# Editing a minibinder against a bacterial DOG1 domain-containing protein

The target is a bacterial DOG1 domain-containing protein.

Target sequence: MDGAVVERLRALHPETTASLLATEAEAAASTDPSILQLCHHRLAHMLGGEVSSPATAVDPAKLAALDSWWDSPLFTDAERAHLAFTEQYVLSVGSISDADVDKLLEFGSPRQVYDFVNALFVMDQVQRLEMVARVVL

Starting binder: MYRRAIRYVAAIYELARELLEEYVEDDRTDEEAFRKFLERLQKINVFVRKFYKYFKELFSEDDIEITEEQYEELREEMREGLRELRES

The two are predicted to dock like this:
């Protein structure tokens, strides 16, 4: 989350801000950082925004290709599966199918998939909150 | 299989996301309204994290499939809790 936005949120409600930052850090530590950063960037772009934090674990060439990831040879099958899941999550969580989950399970344990889905939600929440805060504050 | 539990967690996150979107749809623009929204958001996050940790304890590294009864019970508890959060 952008530092200026964080400071404005902290001034407004310090307890909630501290809790959100701790939750974001915990989620980022729970799963593969490169896959999560790719999915966070795709999610932010689908929401009409951008990721404010540095992309420390992702190849810049992959970020540049992310808008058309389905047509790019740069992405592994694991990355493709997680990006597809992310798009379905953003468009309609209720339409996530067993097949979508099974595809993630090809690349991780049920525990790892569960941690990724939680981390994706946290990134979604943080992204949306930042976008609202930029308008309201 | 764990895919039902994963889909259930995603559905919980959808409900929490809907509550965030309700704030945006209310067209609230003043700082005091946003402060109250942040308090509500914290309650939602505490609730969601409680269920995330609970489901995580049901899964070991390799492992425990949630029964249909456990799934429906947790889903019912989640819906009831979120309704209470919406009313507060």
């Amino acid at each position: 989350m952008d530092g200026a936005v964080v400071e404005r949120l902290r001034a407004l409600h310090p307890e909630t801000t501290a809790s959100l930052l701790a939750t974001e850090a915990e989620a980022a530590a729970s799963t593969d950082p490169s896959i999560l950063q790719l999915c966070h960037h795709r999610l932010a772009h689908m929401l009409g925004g951008e990721v404010s934090s540095p992309a420390t674990a992702v190849d810049p060439a992959k970020l540049a290709a992310l808008d058309s990831w389905w047509d790019s040879p740069l992405f592994t099958d694991a990355e493709r599966a997680h990006l597809a899941f992310t798009e379905q999550y953003v468009l309609s969580v209720g339409s996530i199918s067993d097949a979508d989950v099974d595809k993630l399970l090809e690349f991780g344990s049920p525990r790892q998939v569960y941690d990724f889905v939680n981390a994706l939600f946290v990134m979604d929440q943080v992204q949306r909150l930042e976008m609202v805060a930029r308008v309201v504050l | 299989m764990y895919r039902r539990a994963i889909r259930y967690v995603a559905a919980i996150y959808e409900l929490a996301r809907e509550l965030l979107e309700e704030y945006v749809e209310d067209d609230r623009t003043d700082e005091e309204a946003f402060r109250k929204f942040l308090e509500r958001l914290q309650k939602i996050n505490v609730f969601v994290r409680k269920f995330y940790k609970y489901f995580k304890e049901l899964f070991s590294e390799d492992d425990i499939e949630i029964t249909e009864e456990q799934y429906e019970e947790l889903r019912e508890e989640m819906r009831e809790g979120l309704r209470e959060l919406r009313e507060s």

Every structure and every effect on binding described here is a computer prediction, not a measurement.

## Round 1: p.Glu14Leu, p.Arg49Ala and p.Lys56Ser

Glu14, in the binder's first helix, rests against target Val93. In the second helix, Arg49 forms a salt bridge with target Glu26, while Lys56 pairs with target Asp115 and lies against Tyr114 and the like-charged Arg111.

The predicted effect is negative, and the starting design stays. Leu14 shifts to target Tyr89, Ala49 makes no lasting contact, and Ser56 hydrogen-bonds to target Arg111 through the backbone. Losing the salt bridges is a plausible cost, though the swaps cannot be separated.

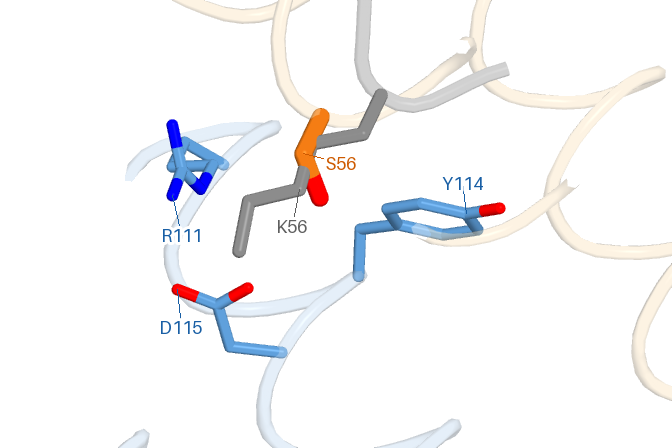
The p.Lys56Ser swap beside target Arg111, Tyr114 and Asp115, with the old side chain gray, the new one orange and target residues blue. Here and below, any dashes link polar atoms that lie close in one sampled model; the text counts only contacts that most of the models share.

## Round 2: p.Tyr52Leu, p.Phe55Ile and p.Phe59Asn

These binder aromatics, in the second helix and the following loop, all lean on target Tyr114. Tyr52 also hydrogen-bonds to target Asp115.

The variant underperforms in silico and is dropped. The model cannot place it reliably, so there are no new contacts to read. Stripping so much aromatic surface at once may leave this end poorly anchored.

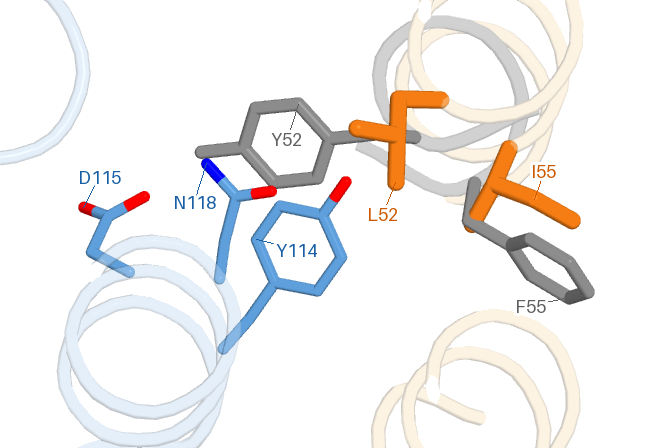
The p.Tyr52Leu and p.Phe55Ile swaps with target Tyr114, Asp115 and Asn118.

## Round 3: p.Tyr13Lys, p.Ala16Asn and p.Leu20Phe

Along the binder's first helix, Tyr13 touches target Val117, Asn118 and Phe121, Ala16 meets Phe121, and Leu20 lies against target Arg128.

Here the predicted effect is positive, making this the best design so far. Lys13 hydrogen-bonds to the backbone of target Tyr89 and lies along Val93 and Phe121, despite the positive Arg128 nearby. Asn16 adds a hydrogen bond to target Gln125, and Phe20 extends to target Leu129 and Val132. Both the polar bonds and the wider hydrophobic coverage could contribute.

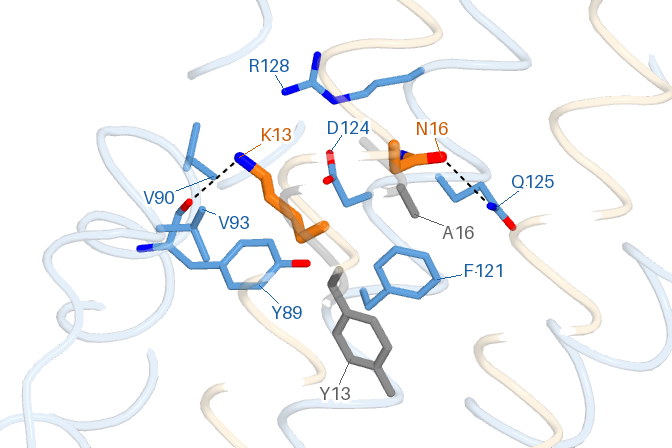
The p.Tyr13Lys and p.Ala16Asn swaps near target Tyr89, Val93, Phe121, Gln125 and Arg128.

## Round 4: p.Gln42Gly and p.Asn45Ser

In the binder's second helix, Gln42 contacts target Thr16 and hydrogen-bonds to Ser19. Asn45 sits against target Leu20 and hydrogen-bonds to Thr23.

The pair outperforms the best design so far in silico and is carried forward. Gly42 only grazes target Thr16, while Ser45 finds a hydrogen bond to target Gln125. Glycine usually destabilizes a helix, but smaller side chains may let this one settle more comfortably against the target.

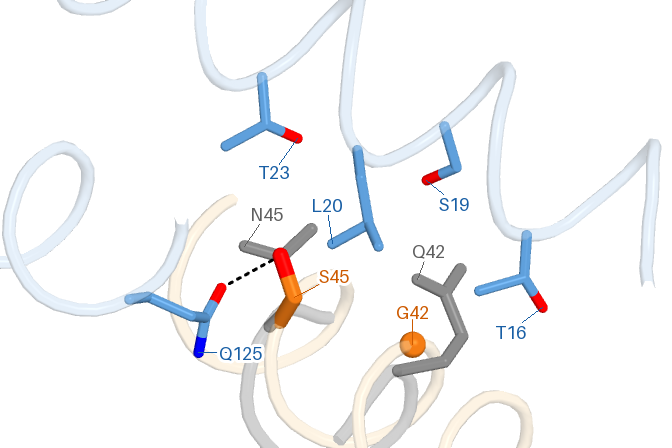
The p.Asn45Ser and p.Gln42Gly swaps with target Thr16, Ser19, Leu20, Thr23 and Gln125.

## Round 5: p.Tyr8Leu and p.Arg17Glu

Both sit in the binder's first helix, where Tyr8 has no stable target contact and Arg17 now just brushes target Arg128.

In silico, the result underperforms and is set aside. Glu17 forms a salt bridge with target Arg128, and Leu8 stays off the interface. Elsewhere, binder Tyr2 loses target Leu105. The attractive new charge pair is evidently not enough, and the contacts offer no clear explanation.

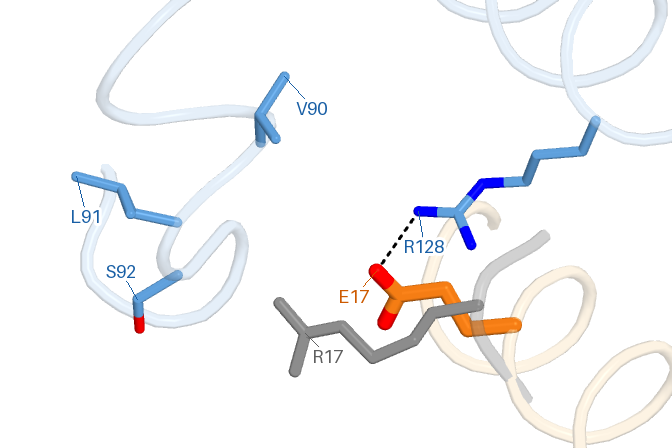
The p.Arg17Glu swap near target Ser92 and Arg128.

## Round 6: p.Val48Lys and p.Tyr52Phe

Binder Val48 sits against target Phe121. A helical turn later, Tyr52 spans target Tyr114, Asp115 and Asn118, hydrogen-bonding to Asp115.

The predicted effect is strongly negative, so neither swap is kept. Lys48 still meets target Phe121 but brings a charge to a hydrophobic contact. Phe52, lacking the hydroxyl, keeps target Tyr114 and Asn118 but loses Asp115. Either change could be costly.

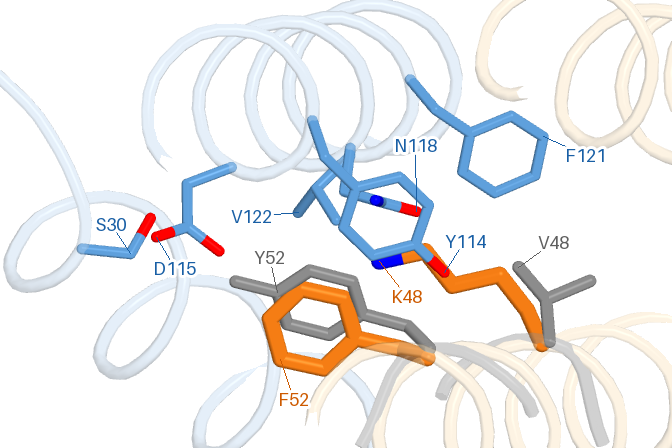
The p.Tyr52Phe and p.Val48Lys swaps with target Tyr114, Asp115, Asn118 and Phe121.

## Round 7: p.Tyr8Leu and p.Tyr52His

The swap at binder Tyr8, away from the interface, returns alongside a different replacement for Tyr52, the partner of target Asp115.

This combination underperforms in silico and is discarded. His52 hydrogen-bonds to target Tyr114 and touches Asn118, but no longer reaches Asp115. That suggests tyrosine's length and hydroxyl matter, although Leu8, still without a target contact, could affect the binder's own fold.

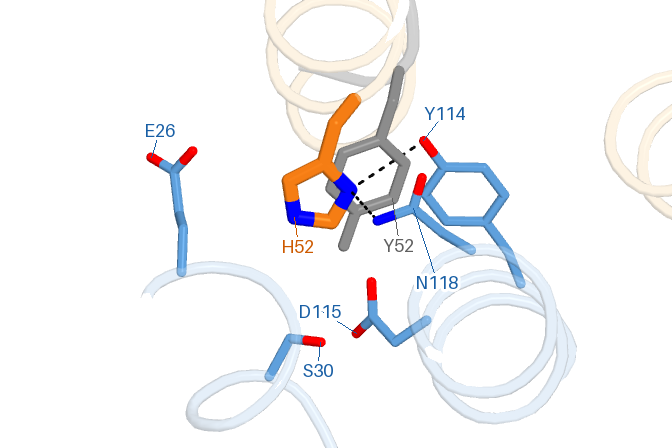
The p.Tyr52His swap near target Tyr114, Asp115 and Asn118.

## Round 8: p.Phe20Ile and p.Arg49Tyr

Binder Phe20 covers target Arg128, Leu129 and Val132. Binder Arg49 hydrogen-bonds to target Thr23 and pairs with Glu26.

A large negative effect is predicted, and the best design so far stands. Ile20 reaches only target Arg128. Tyr49 hydrogen-bonds to target Glu26 but gives up both the charge pairing and Thr23. Less hydrophobic coverage and a missing salt bridge may compound each other.

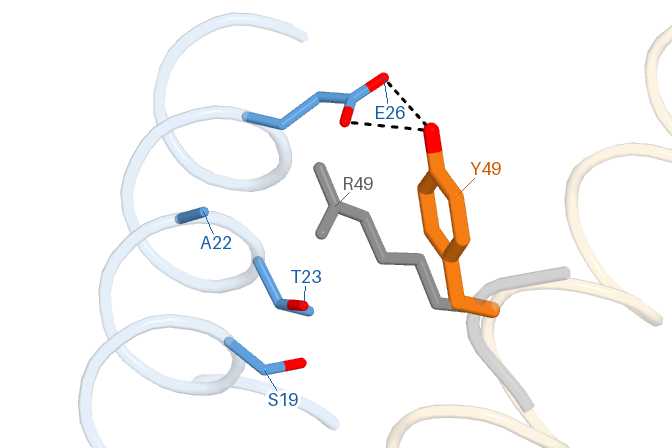
The p.Arg49Tyr swap with target Ser19, Ala22, Thr23 and Glu26.

## Round 9: p.Arg17Gln, p.Val24Ala and p.Val46Leu

These binder positions are peripheral: Arg17 skims target Arg128, Val24 has no persistent partner, and Val46 skims target Ser19.

The predicted effect is neutral, and the swaps are not adopted. Each new residue is as loosely engaged as the old one, which probably explains the tolerance.

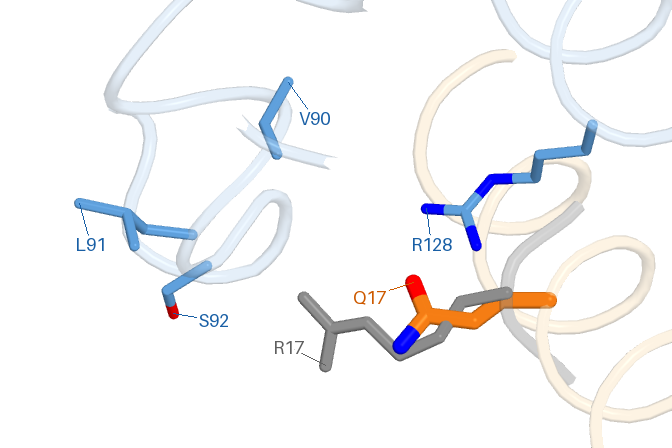
The p.Arg17Gln swap near target Ser92 and Arg128.

## Round 10: p.Tyr8Ile, p.Tyr52Val and p.Phe59Tyr

Binder Tyr8 is off the interface, Tyr52 bonds to target Asp115, and the loop residue Phe59 rests on target Tyr114.

The variant underperforms by a wide margin in silico and is dropped. Val52 keeps target Tyr114 and Asn118 but loses Asp115, while neither Ile8 nor Tyr59 holds a target contact. A weaker grip around target Tyr114 and Asp115 seems likely. Valine and isoleucine also suit helices less well than leucine or alanine do.

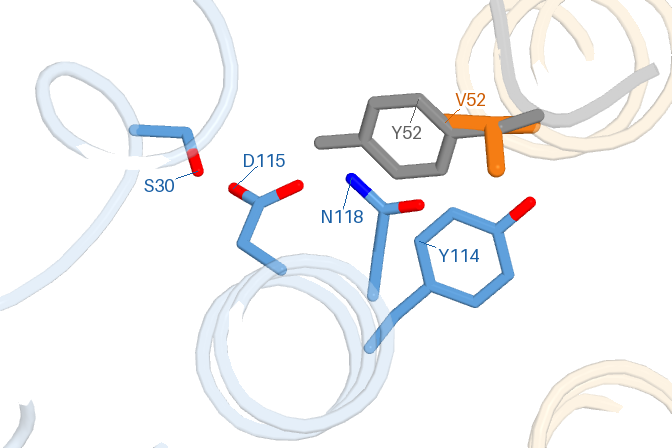
The p.Tyr52Val swap with target Tyr114, Asp115 and Asn118.

## Round 11: p.Glu14Pro and p.Asn16Arg

Binder Glu14 lightly touches target Ser92. Binder Asn16 hydrogen-bonds to target Asp124, Gln125 and the backbone of Phe121.

The predicted effect is negative, and both swaps are left behind. Arg16 keeps the same partners and forms a salt bridge with target Asp124, while Pro14 meets target Val93. Those contacts look reasonable, so suspicion falls on proline, which cannot donate the backbone hydrogen bond needed mid-helix. Arginine's bulk may also play a part.

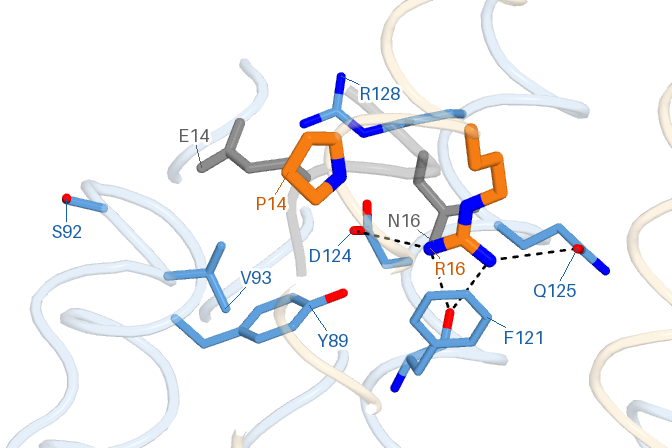
The p.Asn16Arg and p.Glu14Pro swaps near target Ser92, Val93, Phe121, Asp124 and Gln125.

## Round 12: p.Arg49Ala, p.Lys56Ser and p.Ile64Val

Binder Arg49 and Lys56 form salt bridges with target Glu26 and Asp115, respectively. Ile64, in a binder loop, has no regular target partner.

This set underperforms in silico and is not kept. Ala49 and Val64 make no lasting contact, and Ser56 only grazes target Arg111 and Tyr114. Binder Lys53 also loses its bridge to target Glu26. As in round 1, lost charge pairing is the likely cause.

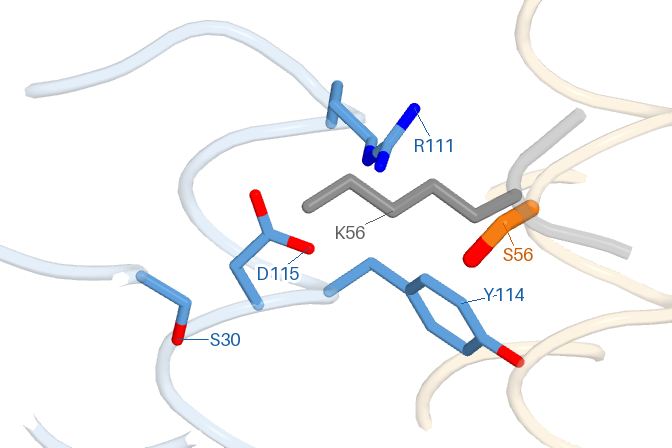
The p.Lys56Ser swap beside target Arg111, Tyr114 and Asp115.

## Round 13: p.Glu31Asp, p.Phe34Asn and p.Phe51Arg

Early in the binder's second helix, Glu31 touches target Leu12, and Phe34 nestles among target Leu9, Leu12, Leu129, Val132, Ala133, Val136 and Leu137. Further along, Phe51 brushes target Tyr114.

The prediction is a negative effect, leaving the best design so far unchanged. Asp31 and Arg51 behave like their predecessors, but Asn34 retains only target Leu137. A small polar side chain probably leaves this greasy pocket underfilled.

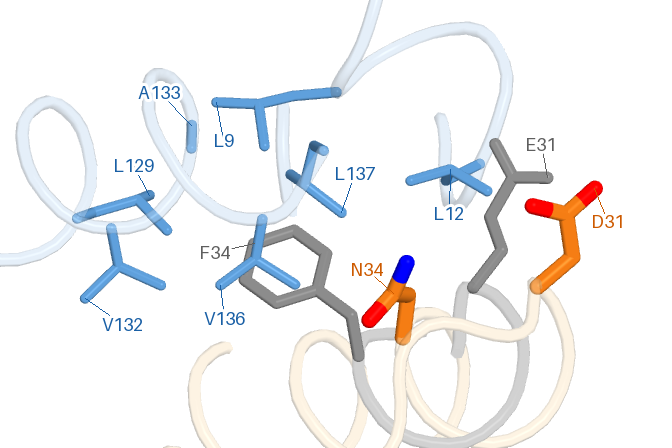
The p.Phe34Asn and p.Glu31Asp swaps with target Leu9, Leu12, Leu129, Val132, Val136 and Leu137.

## Round 14: p.Tyr2Leu, p.Phe55Ile and p.Phe59Trp

Tyr2, at the start of the binder's first helix, touches target Leu105. Binder Phe55 now makes only glancing contact with target Tyr114, while Phe59 rests on it.

The variant outperforms in silico and becomes the best design so far. Leu2 fits among target Val101, Leu105, Pro110, Val113 and Tyr114, and Ile55 settles against Tyr114. Trp59 spreads over target Pro110, Arg111 and Tyr114, with a backbone hydrogen bond to Arg111. Fuller packing likely explains the shared gain. Ile55 also appeared in round 2, so its value may depend on aromatic neighbors.

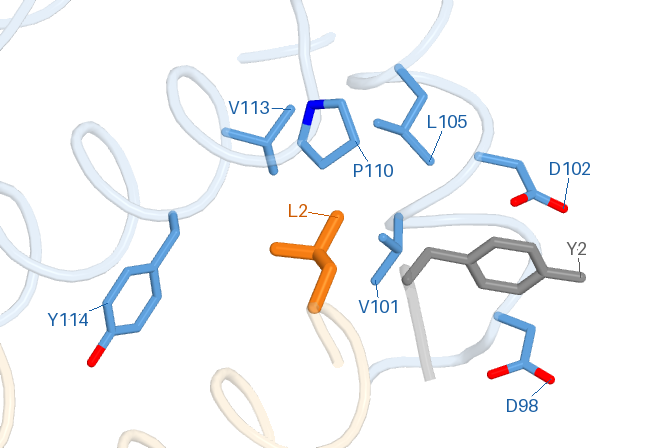
The p.Tyr2Leu swap with target Val101, Leu105, Pro110, Val113 and Tyr114.

## Round 15: p.Ala10Val, p.Glu39Asn and p.Ser60Tyr

Binder Ala10 sits against target Val93. Binder Glu39 skims target His13 and Thr16, and the loop residue Ser60 skims target Arg111.

Together the swaps have a negative predicted effect and are discarded. Val10 keeps target Val93, Asn39 hydrogen-bonds to target His13, and Tyr60 finds no stable partner. Binder Lys13 loses its bond to target Tyr89, perhaps because the bulkier valine nudges the helix.

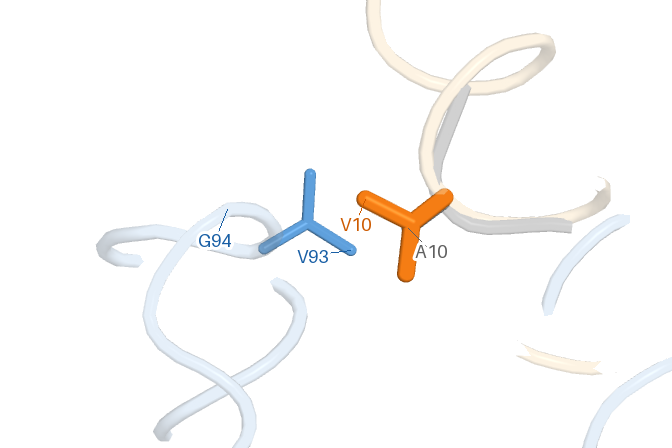
The p.Ala10Val swap beside target Val93 and Gly94.

## Round 16: p.Arg17Glu, p.Glu39Asp and p.Lys56Ser

Binder Arg17 lies at the edge of target Arg128, and Glu39 at the edge of target His13 and Thr16. Binder Lys56 pairs with target Asp115, close to Arg111.

In silico the variant performs about the same, and it is not adopted. Glu17 bridges to target Arg128, Asp39 hydrogen-bonds to target His13, and Ser56 loses target Asp115. Gains may offset the loss, or Lys56 may matter little, which would point to Arg49 in rounds 1 and 12.

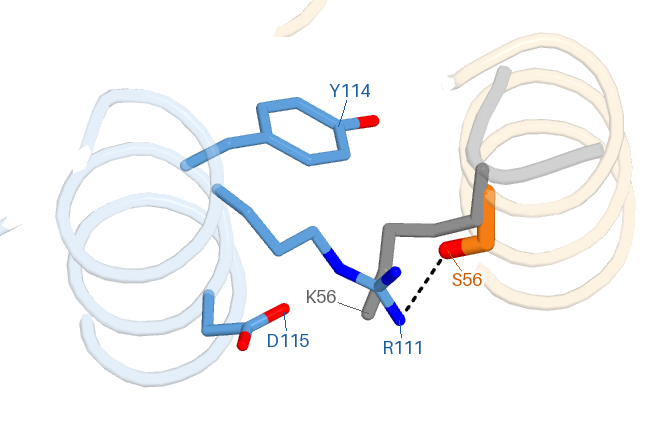
The p.Lys56Ser swap near target Arg111, Tyr114 and Asp115.

## The final design

The overall best comes from round 14 and combines the swaps of rounds 3, 4 and 14. It far outperforms the starting design in silico, with a confidently modelled interface.

Final binder: MLRRAIRYVAAIKELNRELFEEYVEDDRTDEEAFRKFLERLGKISVFVRKFYKYIKELWSEDDIEITEEQYEELREEMREGLRELRES

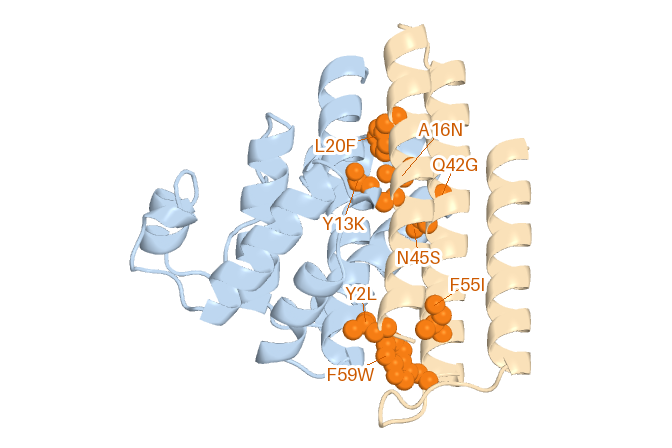
The final complex, with the target pale blue, the binder pale orange and side chains that differ from the start as orange spheres.

## What this target wants from a binder

The predictions favor hydrophobic anchors at both ends of the interface, though every swap was tested in company. At one end, binder Phe34 fills the pocket around target Leu9, Leu12 and Val136, with Phe20 covering target Leu129 and Val132. At the other, binder Leu2, Ile55 and Trp59 gather around target Tyr114.

Between them, the favored designs keep a nonpolar Val48 on target Phe121 and small residues at binder positions 10, 42 and 45. Binder Lys13 and Asn16 supply hydrogen bonds to target Tyr89 and Gln125. Binder Tyr52 bonds to target Asp115 and Arg49 pairs with target Glu26, and every variant replacing either underperforms in silico.

The predictions argue against shrinking the aromatics at binder positions 20 and 34, putting a charge at 48 or placing proline within the first helix. Extra polar contacts at the rim, from binder positions 17 and 39, bring no net predicted gain in the combinations tried.